User: The target is the Type VII secretion system protein EssD-like domain-containing protein from Gammaproteobacteria: MTGCPNSIKYGELDHLGRPTGVHATLDKGHINMGTHANPDIQPPGFITGKCSNRARGHLLGRQLGGSGDDVRNLVTLQQRPANTPVMSGVEGRIRKALEQGEVVEMSSIPIYKGPSRIPAGITMKAEGSGGFFEYVTVLNPPGI

The starting antibody Fv, numbered sequentially along each chain, is: VH: QITLKESGPTLVKPTQTLTLTCTFSGFPPNPGTRFGSWIRQPPGKALEWLASIWWNDNTDYNPSLKSRLTVTKDTSKNQVVLTMTNMDPVDTATYYCARMYRSGFAYWGQGTLVTVSS VL: DIQMTQSPSSLSTSVGDRVTITCRASQDIEGYLAWYQQKPGKAPKLLIYDADKLYSGVASRFSGSGSGTDFTFTISSLQPEDVATYFCQQAYDDLDTFGQGTKLEIK

Here is the predicted structure of the unmutated complex.
């Protein structure tokens, strides 16, 4: 499955229109095959304005083939530290495993408290064919 | 076929409130995205973004004009409405409604010139 | 606010010439930039989105490049119908600031 779009599965939005997760089988063909977050999309709970510390966060990062045009792949994250450097750091380590020739199975699952439009955290799990392993929950506490 | 058309008065007096309606068709429902935007252009001058409204009713306003602007929508009529209070001769401009594609406004109405004079 | 500064403010050149217009953002806007053509009495026409992507139906002589704060718009070979004013616009912060425009004329 070399960069094949069918290897990425976006979960359908829930009844509140919130993303429910992404599962993917990745190889080096997926590197940089994604798109930047579409500014025409506001993920649930997104707040604009100077110094908001909010980002249109990819559940599956652009550098790993994740779409910036699919609302199922975009959540509202703190720009710092959740989006950068914490999530981007995890994504960078996965990319390195792909560059070294591993095939990586991964998931990125938002965790919600009740009806909140913004996830409280993102649980990321990745298992590479060459022994790479990552299992973290990125905290995304509500700033509001 | 995607179309947008502005309607409303072309002449208002200073201190009056301007109300403009944009009616559009050919856009499929797309929750999570921008429903419409308003942009103006004084004669011979730059374009100035005024306001945007999303399908979920979130709104953003030009910070320098925020106290004077309200944008609303009616999805059943495919309409976006701009209200701008306390009009002044410096607000004389062509007013456009528009919809975005990625980072750019790909769909524009023909524009309506609004003149503010006593 | 993110300010967009275009250069030059006007230019006059010959059919067939290469035209270059620049746009500078007051802060890093990544690749969230668009370029427009506007003719008198008409609404702007989107040419380039995401800094370097050609919008559907736009002639291939138009191109864009850059990221961060410095952006360039190019017409590879100027045609008579390209006489217009050209604008950049940023989409980084949802406040969609436009540049002041560049008026392009043919000698």

Reply: All structures and binding outcomes here are computed predictions, not measurements.

User: The first step mutates heavy R to I at position 34 and light D to L at position 94. The originals form salt bridges with target D40 and R56, respectively. How does the variant bind compared with the start?

Reply: It is predicted to bind far more weakly, so the start stays. No reliable pose emerges, plausibly because hydrophobic side chains cannot replace either charge pair.

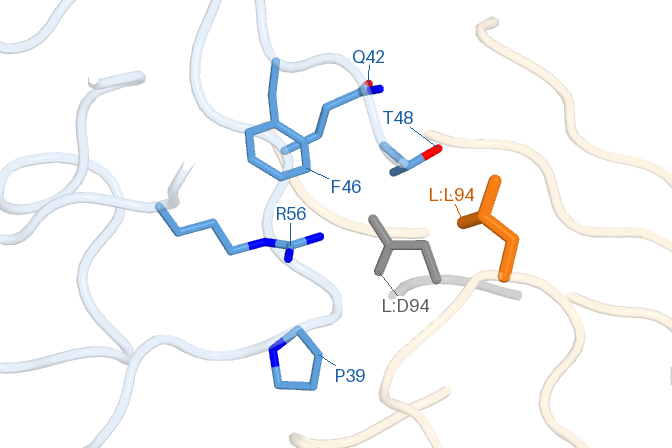
Light D to L at position 94, old side chain gray and new orange, with target residues including T48 and R56 in blue. Only one of the repeated predictions is pictured each time, with dashes for its possible hydrogen bonds; a bond that most other predictions lack is treated as absent in the text.

User: Hypothetically, would heavy G to Y at position 32, heavy S to T at 103 and light Y to E at 92 make binding worse or better? The glycine shares a backbone hydrogen bond with target Q42, the serine grazes target P39, and light Y92 has no steady contact.

Reply: Better, as predicted, making this the best design so far. Heavy Y32 keeps the backbone bond, lies against target L13, P44 and V71, and hydrogen-bonds to target G17's backbone. Heavy T103 rests on target P39, and light E92 brushes target K50. Filling a hydrophobic patch probably helps, though no mutation is isolated.

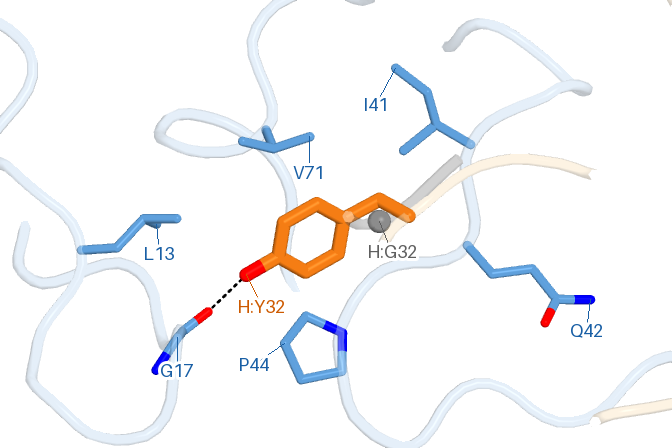
Heavy G to Y at position 32, with target L13, G17, P44 and V71.

User: With heavy Y to N at position 32 and light Y to V at 32, is binding tightened or loosened? The heavy tyrosine covers that patch; the light one touches target P39 and bonds to target A37's backbone.

Reply: Greatly loosened, by the look of the prediction, so neither is kept. The pose is uncertain, but smaller side chains probably cannot cover what the rings do.

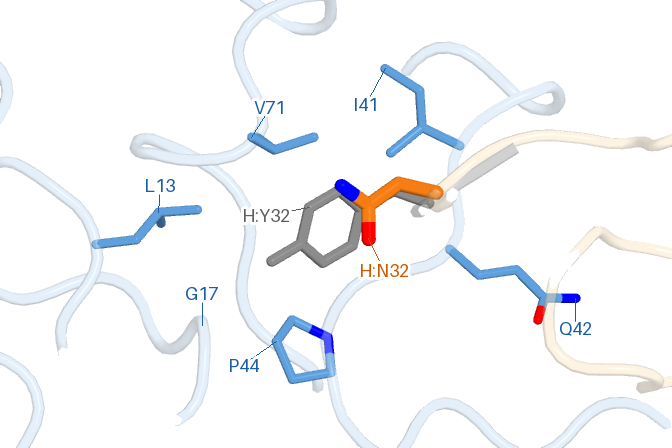
Heavy Y to N at position 32, with target L13, P44 and V71.

User: Take light Y to W at position 32, E to K at 92 and D to N at 94. On the target, the tyrosine contacts A37 and P39, the glutamate brushes K50, and the aspartate bonds to T48 and R56. Claim: this binds better. Agree or disagree?

Reply: Disagree; predicted binding is far worse, and the variant is dropped. Light W32 still touches target P39 but lacks the hydrogen bond, light K92 has no steady contact, and light N94 only grazes target Q42 and T48. Removing negative charge near target K50 and R56 may contribute.

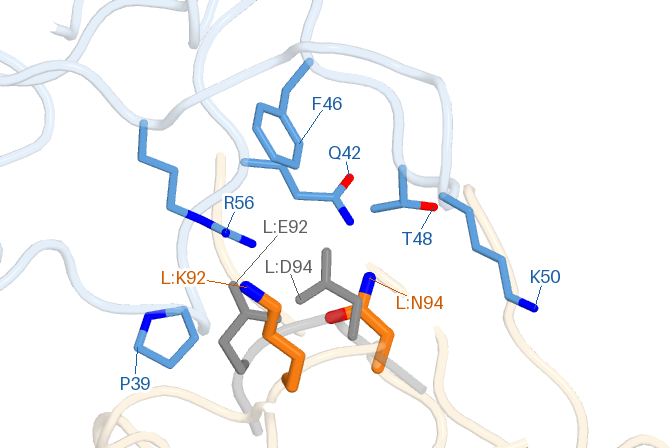
Light D to N at position 94 and E to K at 92, with target T48, K50 and R56.

User: So if I introduce heavy Y to E at position 32 and light Y to F at 32, replacing the tyrosines against target P44 and P39, does binding go down?

Reply: Yes, predicted binding drops sharply, so both tyrosines stay. There is no dependable pose, but glutamate likely suits the hydrophobic patch poorly, and phenylalanine lacks a hydroxyl for target A37's backbone.

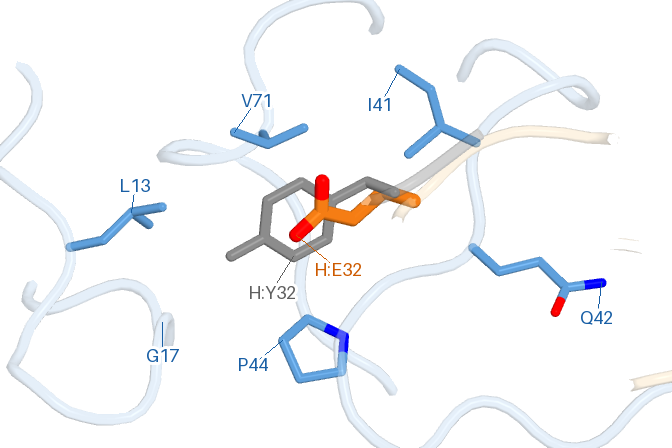
Heavy Y to E at position 32, with target L13, P44 and V71.

User: This step has heavy R to K at position 34, light Y to N at 32 and light A to Y at 91. The arginine bonds to target D40 and P39; both light residues rest against that proline. Describe binding compared with the best design so far.

Reply: It is predicted to be much weaker, and nothing carries forward. With no clear pose, I can only infer that lysine misses arginine's hydrogen bonds or that the fit around target P39 suffers.

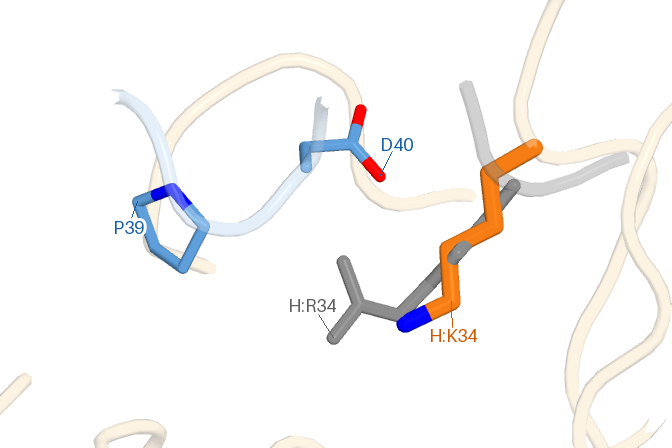
Heavy R to K at position 34, overlaid on the earlier design's pose, with target P39 and D40.

User: Would heavy W to A at position 54, heavy R to W at 102 and light A to V at 91 make binding worse or better? On the target, heavy W54 covers D40, I41 and Q42, heavy R102 contacts H36, N38 and D69, and light A91 meets P39.

Reply: Far worse in the prediction, so they are discarded. No trustworthy pose results. Losing both a broad aromatic surface and the salt bridge to target D69 is a plausible cause.

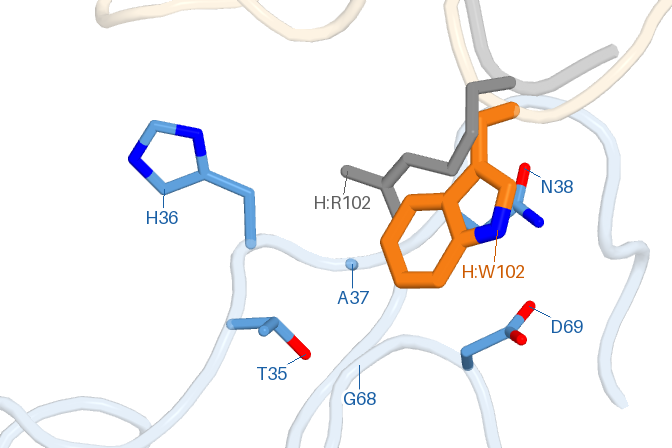
Heavy R to W at position 102, with target H36, N38 and D69.

User: With heavy R to K at position 34, light E to L at 30 and light A to L at 91, is binding tightened or loosened? The arginine pairs with target D40, the glutamate skims target H36, and the alanine meets target P39.

Reply: Loosened considerably, the prediction suggests, so the best design so far stands. The pose is unresolved. Again, lysine at heavy 34 accompanies a bulkier light 91, so their effects cannot be separated.

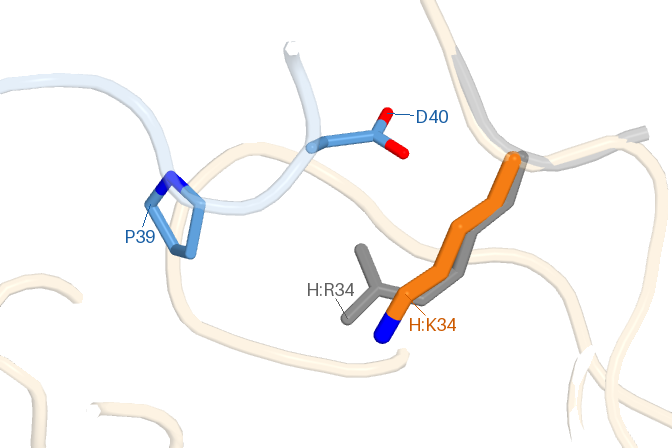
Heavy R to K at position 34, with target P39 and D40.

User: Consider heavy Y to M at position 32, on target L13, P44 and V71, and heavy M to E at 100, against target D40. Claim: this improves binding. Agree or disagree?

Reply: Disagree; it is computed to bind far worse and is set aside. No convincing pose appears, but glutamate could repel target D40, and methionine lacks tyrosine's ring and hydroxyl.

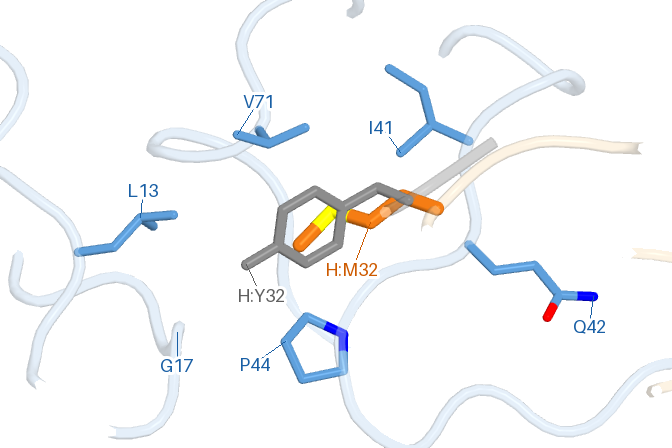
Heavy Y to M at position 32, with target L13, G17, P44 and V71.

User: So if I introduce heavy N to K at position 30 and light G to I at 31, where neither original steadily touches the target, does binding go down?

Reply: No, predicted binding goes up, and both carry forward. Light I31 settles against target H36, while heavy K30 makes no steady contact and heavy N58 loses its bond to target Q42. The added packing is a likely reason, though the lysine may contribute.

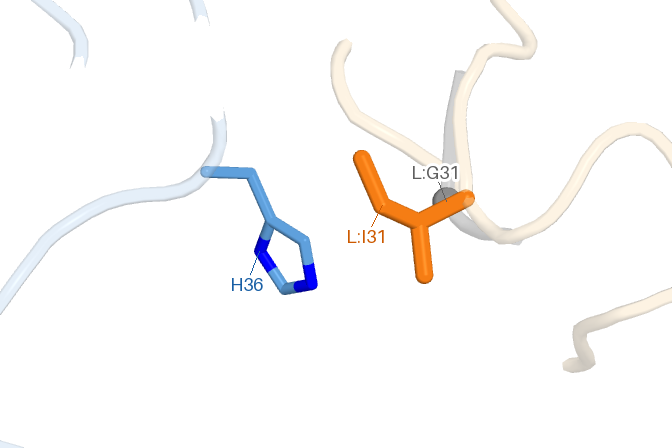
Light G to I at position 31, with target H36.

User: Next come heavy P to V at position 28, N to Q at 56 and T to S at 103. Only the threonine has a steady contact, with target P39. How does binding compare?

Reply: It is predicted to be tighter, giving a new best design so far. Heavy Q56 reaches target Q42's backbone, and heavy N58 and D60 also gain hydrogen bonds to Q42. Heavy V28 has no steady contact, and heavy S103 only grazes target P39. The added bonds may outweigh some lost packing.

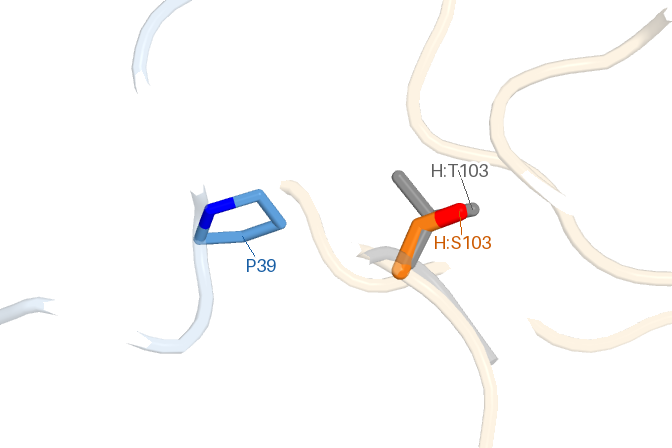
Heavy T to S at position 103, with target P39.

User: Hypothetically, would heavy W to P at position 54 and R to K at 102 be worse or better? The tryptophan spans target D40 to Q42; the arginine engages target H36, N38 and D69.

Reply: Much worse for predicted binding, so neither stays. Heavy P54 touches only target Q42, and heavy K102 retains only the salt bridge to target D69. Heavy R34 also loses its salt bridge to target D40. Preserving charge seemingly cannot offset the lost packing and bonds.

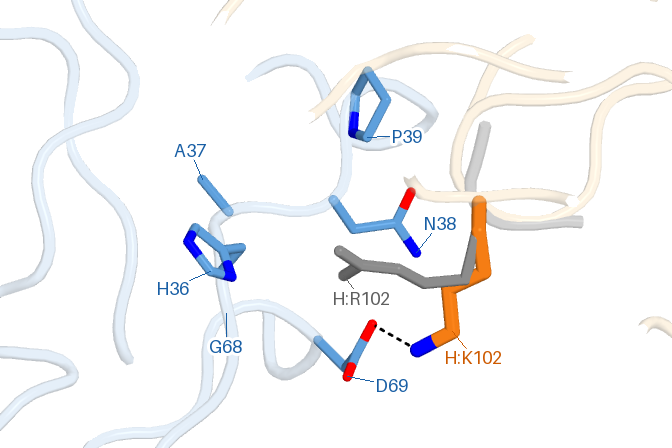
Heavy R to K at position 102, with target H36, N38 and D69.

User: With heavy T to Y at position 33 and S to G at 103, is binding tightened or loosened? The threonine leans on target D40, and the serine skims target P39.

Reply: Seemingly neither, going by the prediction, so they are not adopted. Heavy Y33 contacts target D40, I41 and V71 and bonds to target D69's backbone, while heavy G103's backbone bonds to target D40. Heavy R34 loses its salt bridge, perhaps cancelling those gains.

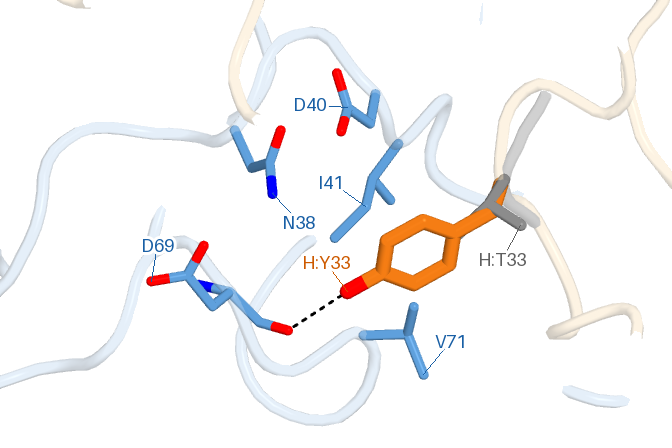
Heavy T to Y at position 33, with target D40, I41, D69 and V71.

User: Take heavy Q to N at position 56, light I to D at 31 and light E to D at 92. On the target, the originals respectively bond to Q42, rest on H36, and brush K50 and R56. Claim: this binds better. Agree or disagree?

Reply: Disagree; modelled binding is worse, so none is kept. Light D31 hydrogen-bonds to target H36 and light D92 forms a salt bridge with target K50, but heavy positions 56 and 60 lose their bonds to target Q42. Those losses may outweigh the gains.

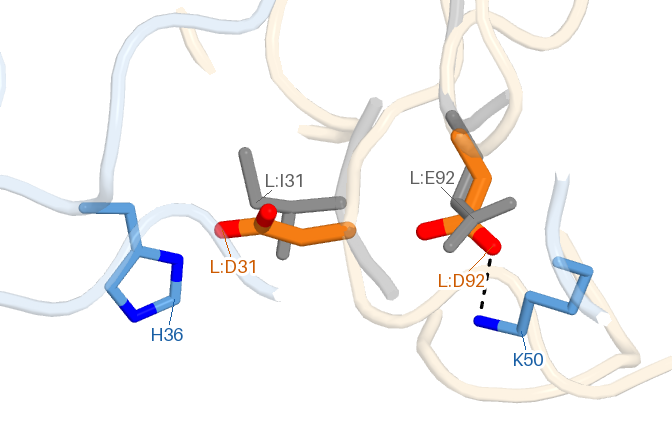
Light I to D at position 31 and E to D at 92, with target H36 and K50.

User: Which design is best overall, and what does this target want?

Reply: The design from step eleven, predicted to bind far better than the start, with a confidently modelled interface: VH: QITLKESGPTLVKPTQTLTLTCTFSGFVPKPYTRFGSWIRQPPGKALEWLASIWWQDNTDYNPSLKSRLTVTKDTSKNQVVLTMTNMDPVDTATYYCARMYRSGFAYWGQGTLVTVSS VL: DIQMTQSPSSLSTSVGDRVTITCRASQDIEIYLAWYQQKPGKAPKLLIYDADKLYSGVASRFSGSGSGTDFTFTISSLQPEDVATYFCQQAEDDLDTFGQGTKLEIK

It carries heavy V28, K30, Y32 and Q56, plus light I31 and E92; heavy 103 is serine again.

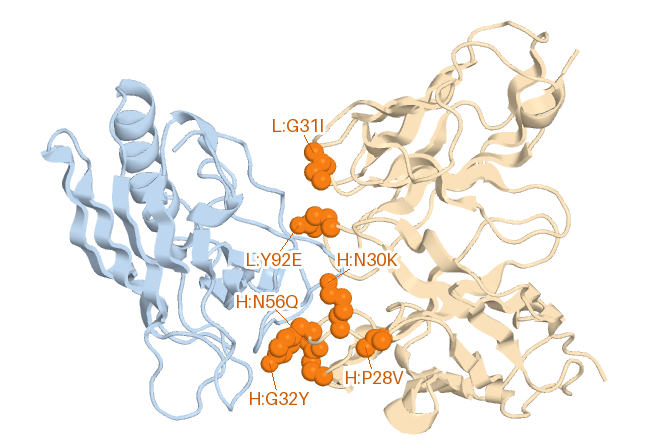
The final complex, target pale blue and binder pale orange, with side chains differing from the start as orange spheres.

The predictions favor aromatic packing: heavy Y32 on target P44 and V71, heavy W54 across target D40 to Q42, and light Y32 beside a small light A91 on target P39. They favor complementary charges, with heavy R34, heavy R102 and light D94 facing target D40, D69 and R56. Heavy Q56, N58 and D60 supply hydrogen bonds to target Q42, and hydrophobic light I31 covers target H36.

They disfavor shrinking those aromatics, replacing the arginines even with lysine, neutralizing light 94, enlarging light 91 or placing an acid at heavy 100. Because every step combines mutations, each single-position preference remains an inference.